Q: What chemical problem does this site on a FadR family transcriptional regulator from Alphaproteobacteria pose?

A: It is a mostly helical surface rich in leucine, valine and methionine, with some charged residues among them. A binder has to cover the greasy side chains while accommodating the charges.

Q: The target sequence is: MQMQQVSFRELWQVATQLELLAIDLLDGQVDAAMIDRLDANLAAMANALDKGESITELDVEFHALLAHATRNRVLAMSREPVSLLFYPSLDRLFVHPRTRDVSPRRLFDAHTAIVEGLRARDMAEARRWMERHMADFRRGYDHAGLDIDGPIGGPPIEA

The starting minibinder, 71 residues long, is: DKELMKKLAKILKALTKALGFDPDEQEKLDKLFDNFLKNLDDDDDEGAYDALVEYFKAIKKFVKKKLKKSQ

Modelled complex:
């Protein structure tokens, strides 16, 4: 029997399902107010990247905005525990010496591509970029030498 | 919307199995999940929705508690 802690791989699989489901539910629900909020998040992320500041909270906000835009309370509530568990893994990737100069920019580029797909009402494109975004995050975690099968709630990563 | 609720419930159930909560916590989660399924089987959509909300609230509460204990 495995440890009673969730691994990155397990959490990543769950998180990916929820994010793709959010995109699927947005079909026909994309409006100007939603796009304005996502654009504001992207602008804040670009500014944080320029200043070398953490984007972890902005990434969490991006995905929360998508979930809320679905107007499905059960989806929004279902992601809350997942988001809480996933936060340390995000932090590790964004501050780790091997990935901190690359992974945040790649994540920003993927978020930008998702928003462009939504703006164009091209749900297939938005979905494809969300899949790529989640896969790239997993690949970055592995590239940083972090144990994909290790516990999500491990020790804090030192800056 | 029944299919969406079932999908979300199953996803979160898989997560709770991986987390391994204390026996009392797991018993509460199992009862809430079973109540959700019972309401679905009875075609009680309002009851199923209410049960699912309580299930997700309990999961969030126990996740927060587990994260505090991992210090």
């Amino acid at each position: 029997m495995q440890m009673q802690q969730v691994s990155f791989r397990e959490l990543w699989q769950v998180a990916t399902q929820l994010e793709l489901l959010a995109i699927d539910l947005l079909d026909g629900q994309v409006d100007a107010a939603m796009i304005d909020r996502l654009d504001a998040n992207l602008a804040a992320m670009a500014n944080a990247l320029d200043k070398g500041e953490s984007i972890t909270e902005l990434d969490v906000e991006f995905h929360a905005l998508l979930a809320h835009a679905t107007r499905n309370r059960v989806l929004a509530m279902s992601r809350e525990p997942v988001s809480l568990l996933f936060y340390p893994s995000l932090d590790r990737l964004f501050v780790h010496p091997r990935t901190r100069d690359v992974s945040p920019r790649r994540l920003f580029d993927a978020h930008t591509a998702i928003v462009e797909g939504l703006r164009a009402r091209d749900m297939a494109e938005a979905r494809r970029w969300m899949e790529r975004h989640m896969a790239d995050f997993r690949r970055g975690y592995d590239h940083a030498g972090l144990d994909i099968d290790g516990p999500i709630g491990g020790p804090p990563i030192e800056a | 919307d029944k299919e969406l609720m079932k999908k979300l419930a199953k996803i979160l159930k898989a997560l709770t199995k991986a987390l391994g909560f204390d026996p009392d916590e797991q018993e509460k989660l199992d009862k809430l999940f079973d109540n959700f399924l019972k309401n679905l089987d009875d075609d009680d959509d309002e009851g199923a929705y209410d049960a699912l909300v309580e299930y997700f609230k309990a999961i969030k509460k126990f996740v927060k508690k587990k994260l505090k204990k991992s210090q």

How do they meet?

A: The binder lays its first and third helices against the site. Every structure and binding outcome here is a prediction from a modelled interface, not a measurement. Each variant is compared with the parent sequence, the best design up to that point.

Q: Does Leu8→Gln loosen the binder's hold on the target?

A: Yes, the predicted hold is far weaker. Leu8, in the binder's first helix, rests against target Leu21, Val74 and Leu75, and the glutamine variant has no reliable bound arrangement. Burying a polar amide among those hydrocarbons probably costs hydrogen bonds to water without replacing them.

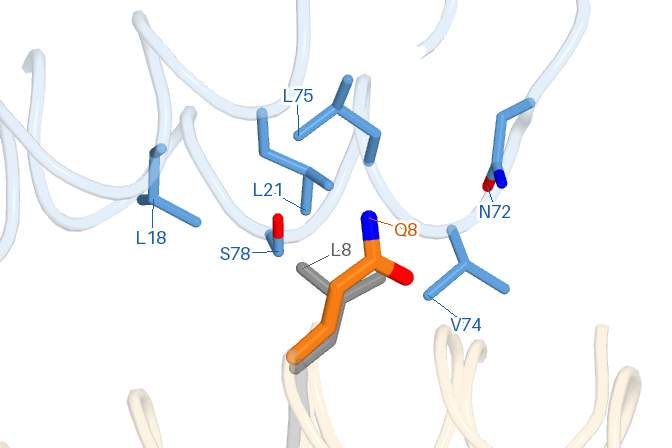
Leu8→Gln, with the old side chain gray, the new one orange, and target residues, including Leu21, Val74 and Leu75, blue. Only one of the repeated predictions is pictured each time, with dashes for its possible hydrogen bonds; only those that persist from model to model count as bonds in the text.

Q: Tell me what Phe56→Lys does to affinity.

A: It lowers predicted affinity sharply. From the binder's third helix, Phe56 covers target Val74, Met77 and Ser78. With lysine, the binder's placement becomes uncertain, plausibly because a flexible, charged chain cannot replace a broad ring on this largely nonpolar patch.

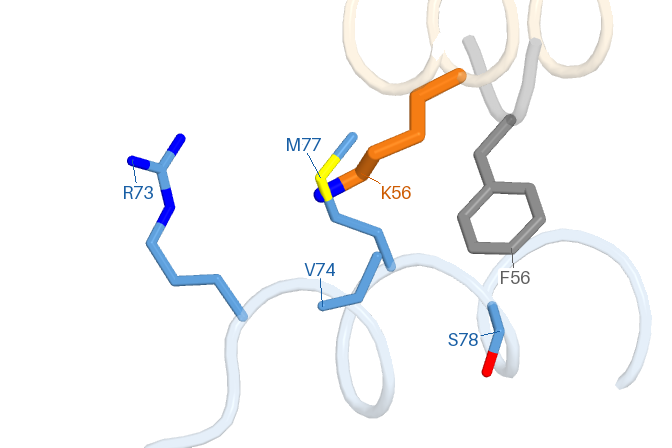
Phe56→Lys laid onto the parent's pose, near target Val74, Met77 and Ser78.

Q: Would you expect Leu67→Trp to destabilise the complex?

A: Yes, the complex is predicted to be less stable, so the starting design remains the parent sequence. Leu67, late in the third helix, touches target Leu84 and Leu85. Tryptophan is also hydrophobic, but its rigid double ring may be too bulky here. There is no dependable pose to confirm that.

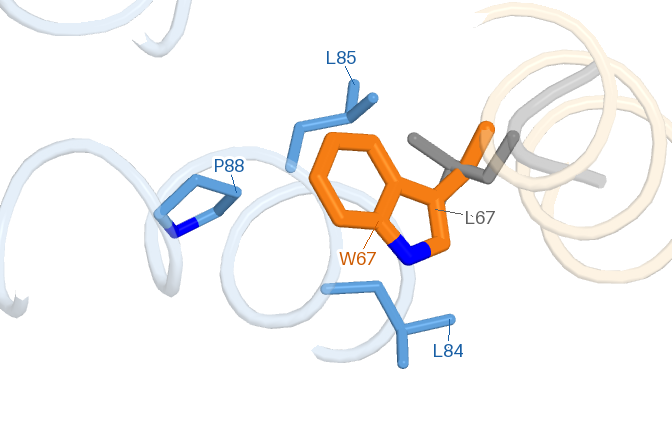
Leu67→Trp beside target Leu84, Leu85 and Pro88.

Q: Does Leu15→Phe weaken the hold?

A: No, the modelled hold becomes firmer, and this variant becomes the parent sequence. In the first helix, Leu15 reaches only target Leu85. Phenylalanine keeps that contact and adds target Leu11, Val14, Pro81 and Val82, while binder Lys60 gains contact with target Pro81. The ring appears to fill a hydrophobic hollow that leucine leaves partly empty.

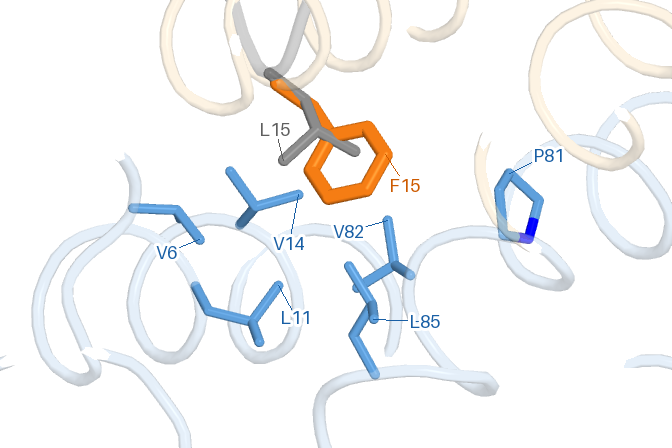
Leu15→Phe among target Leu11, Val14, Pro81, Val82 and Leu85.

Q: What does Leu19→Asp + Leu52→Gln + Lys60→His do to affinity?

A: Predicted affinity falls steeply. In the parent sequence, first-helix Leu19 meets target Val6 and Leu85. On the third helix, Leu52 meets target Val74, and Lys60 forms a salt bridge with target Glu80. The variant has no trustworthy pose. Making two greasy contacts polar could hurt, as could replacing lysine with a mostly neutral histidine, but the blame cannot be divided.

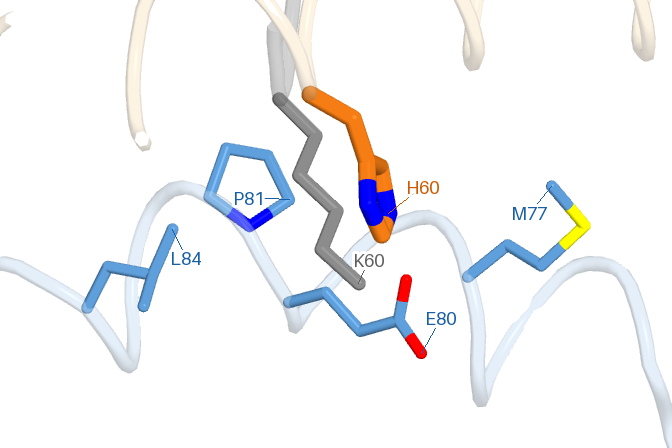
Lys60→His, with the variant laid onto the parent's pose, near target Glu80, Pro81 and Leu84.

Q: Would Lys60→Tyr alone destabilise the complex?

A: Yes, a large loss of stability is predicted. Binder Lys60 lies along target Glu80 and Pro81, pairing its positive tip with the glutamate. Tyrosine cannot form that salt bridge, and the variant's position is unresolved. Lost charge, added bulk or both may be responsible.

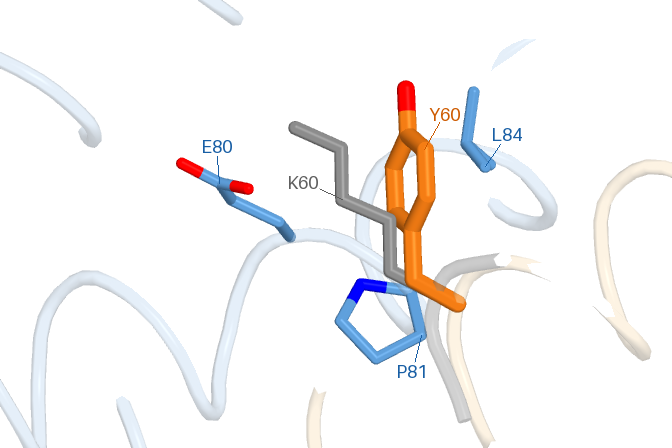
Lys60→Tyr beside target Glu80, Pro81 and Leu84.

Q: Does Leu67→Ile reduce the binder's grip?

A: No, the predicted grip tightens, and Ile67 joins Phe15 in the parent sequence. Both leucine and isoleucine touch target Leu84 and Leu85, so the contacts alone do not explain the gain. Given the tryptophan result, this spot may prefer a medium-sized aliphatic group, with isoleucine's branching fitting better.

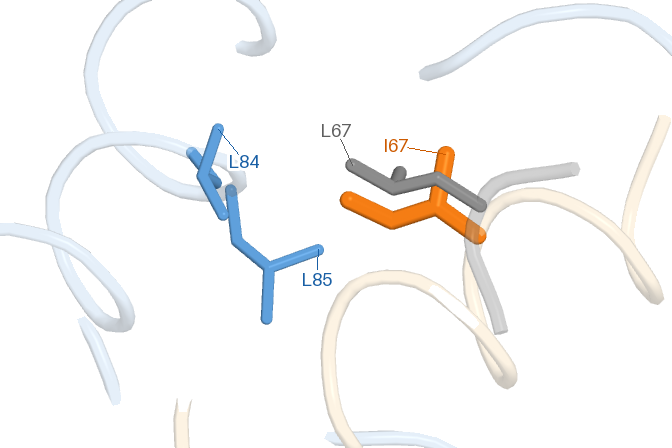
Leu67→Ile against target Leu84 and Leu85.

Q: Tell me how Leu4→Phe + Ala18→Asn + Lys60→Arg affects affinity.

A: It greatly lowers computed affinity. In the parent's first helix, Leu4 sits against target Leu21 and Leu25, and Ala18 against target Glu10. The variant cannot be placed reliably. Arginine keeps the positive charge that pairs with target Glu80, but that is not enough in this combination. Any of the three larger side chains could be a poor fit.

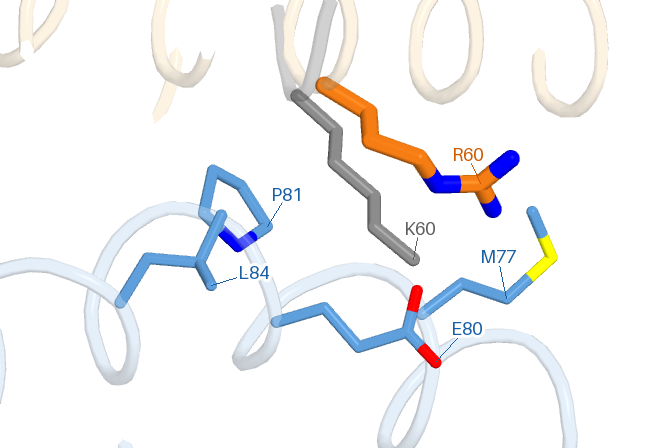
Lys60→Arg, with the variant laid onto the parent's pose, near target Met77, Glu80 and Pro81.

Q: Would you expect Ala18→Ile to make the complex less stable?

A: No, predicted stability stays about the same, and the parent sequence keeps alanine. Isoleucine touches target Glu10 just as alanine does, while binder Leu4 loses contact with target Leu21. The extra hydrocarbon finds no new partner, which may be why it brings no clear benefit.

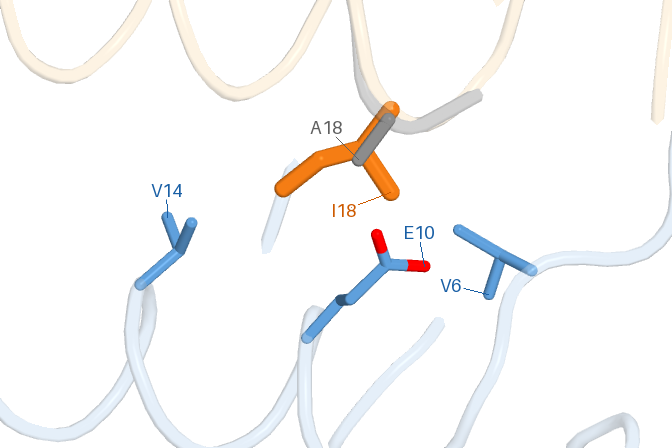
Ala18→Ile near target Val6, Glu10 and Val14.

Q: Does Lys64→Ile loosen the hold?

A: No, the modelled hold is essentially unaffected, and the change is not kept. Either side chain reaches from the third helix to target Leu84. Lysine's methylene groups probably already supply the nonpolar contact that isoleucine offers.

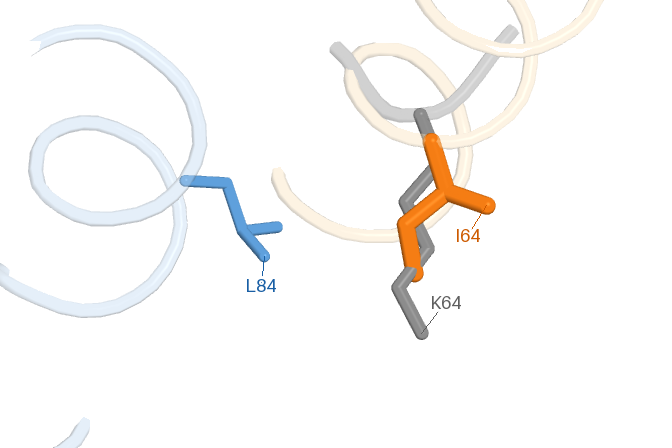
Lys64→Ile beside target Leu84.

Q: What happens to affinity with Leu19→Val?

A: Predicted affinity rises, and Val19 enters the parent sequence. Leucine touches target Val6 and Leu85, whereas the shorter valine keeps only Val6. Elsewhere, binder Lys66 gains contact with target Met3. A smaller nonpolar group may let the binder settle differently, though the contacts do not establish the cause.

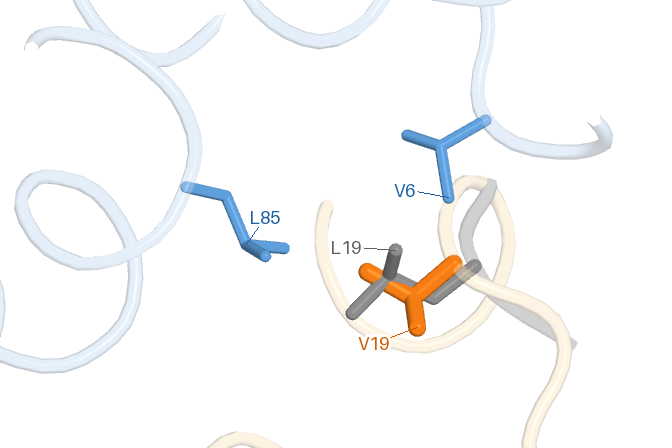
Leu19→Val near target Val6 and Leu85.

Q: Would Ser70→Leu destabilise the complex?

A: No, stability is expected to stay much the same, so serine remains. At the end of the binder's third helix, Ser70 only grazes target Met1 and Gln2, and leucine makes no lasting contact. A greasy side chain presumably adds little without a surface to rest on.

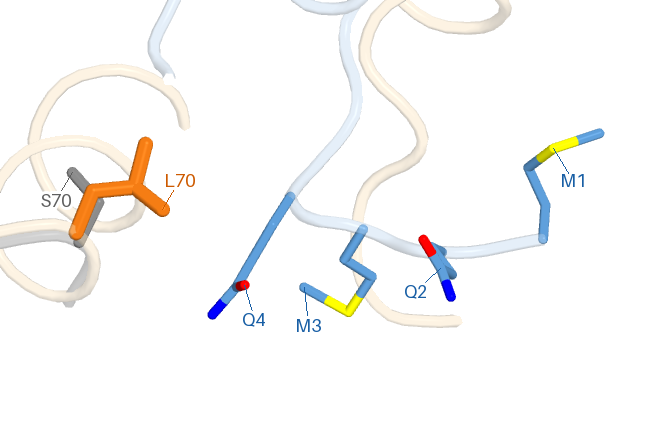
Ser70→Leu near target Met1, Gln2 and Met3.

Q: Does Val63→Thr weaken the grip?

A: No, the predicted grip is about equal, and valine stays. Both residues, in the third helix, contact target Pro81, Leu84 and Leu85. Threonine has nearly valine's branched shape, which may explain why its hydroxyl is tolerated.

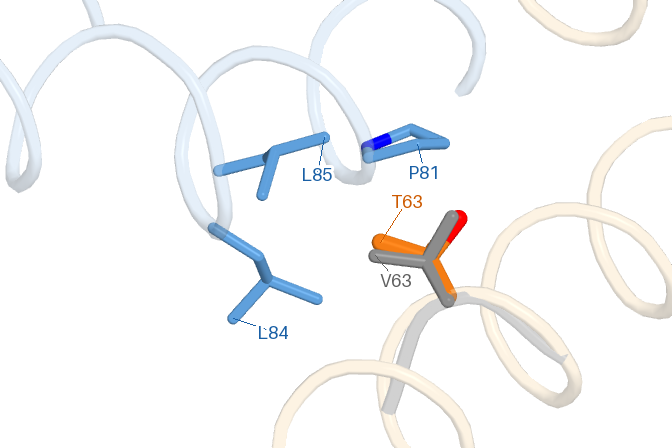
Val63→Thr against target Pro81, Leu84 and Leu85.

Q: Tell me what Ser70→Asn does to affinity.

A: It leaves computed affinity roughly unchanged and is not carried forward. Asparagine brushes target Met3 and Gln5 instead of Met1 and Gln2. Binder Val19 loses target Val6, and binder Lys66 loses target Met3, suggesting that neither contact is essential.

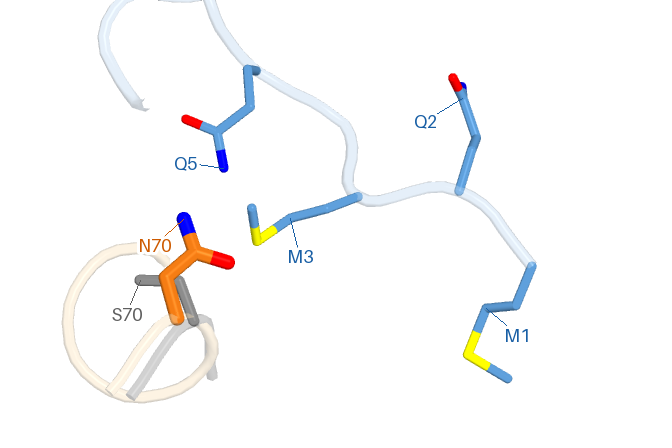
Ser70→Asn near target Met1, Gln2, Met3 and Gln5.

Q: Would you expect Val53→Thr to destabilise the complex?

A: No, modelled stability is similar, and the parent sequence stands. This third-helix position touches target Met77 with either residue. Again, keeping the shape seems enough to keep the contact.

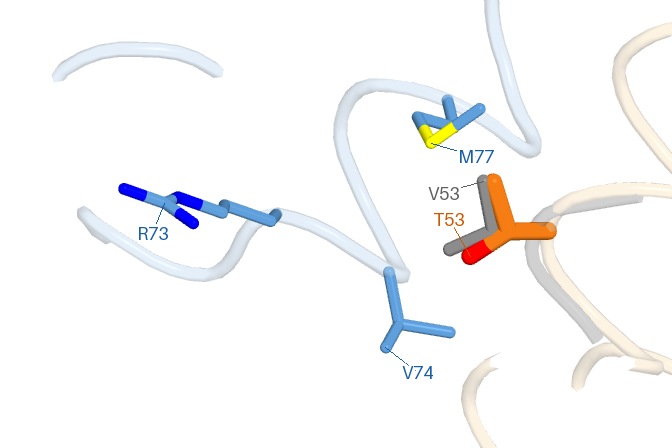
Val53→Thr beside target Arg73, Val74 and Met77.

Q: Does Ala18→Ile + Tyr49→Glu + Val53→Leu reduce the hold?

A: No, the predicted hold becomes firmer, and all three changes are kept. In the third helix, Glu49 retains tyrosine's contact with target Val74 and adds a salt bridge to target Arg73. Leu53 reaches target Arg73 and Val74 as well as Met77. Ile18 still touches only target Glu10 and makes little difference alone in an earlier parent. The new charge pair and leucine's longer reach are therefore the likelier causes, but neither is isolated.

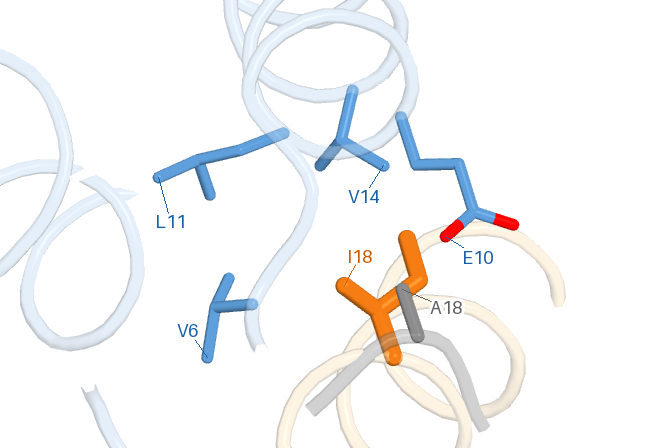
Ala18→Ile within the combined variant, near target Val6, Glu10, Leu11 and Val14.

Q: Which design is best overall?

A: The one carrying Leu15→Phe + Ala18→Ile + Leu19→Val + Tyr49→Glu + Val53→Leu + Leu67→Ile. Its interface is modelled with confidence, and it is predicted to bind far better than the start.

Its sequence is: DKELMKKLAKILKAFTKIVGFDPDEQEKLDKLFDNFLKNLDDDDDEGAEDALLEYFKAIKKFVKKKIKKSQ

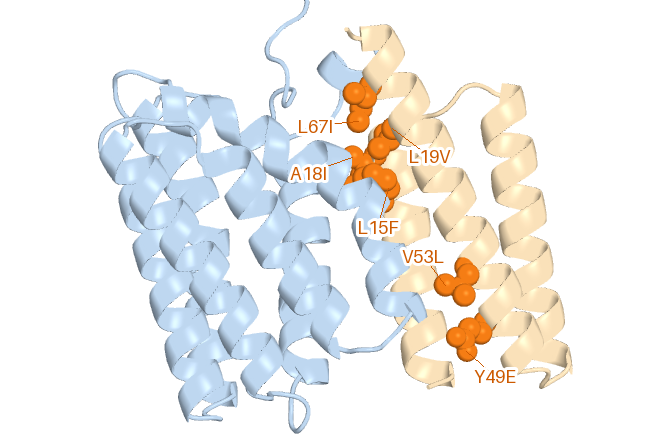
The final complex, with the target pale blue, the binder pale orange, and side chains that differ from the start as orange spheres.

Q: What does this target want from a binder?

A: The predictions favor a hydrophobic face across two helices. Binder Leu8 covers target Leu21, Val74 and Leu75, binder Phe56 covers target Val74 and Met77, and binder Phe15 spans from target Leu11 and Val14 to Pro81, Val82 and Leu85. Fit matters too, with valine preferred at binder position 19 and isoleucine at 67.

They also favor keeping binder Lys60 opposite target Glu80. Binder Glu49 and Leu53 near target Arg73 look useful, though their support comes only as a group with Ile18. The binder tolerates threonine in place of valine at 53 or 63, isoleucine at 64, and leucine or asparagine at 70, without predicted gain. What the predictions argue against is a polar side chain at 8, a charge at 56, tyrosine in place of Lys60, and tryptophan's bulk at 67.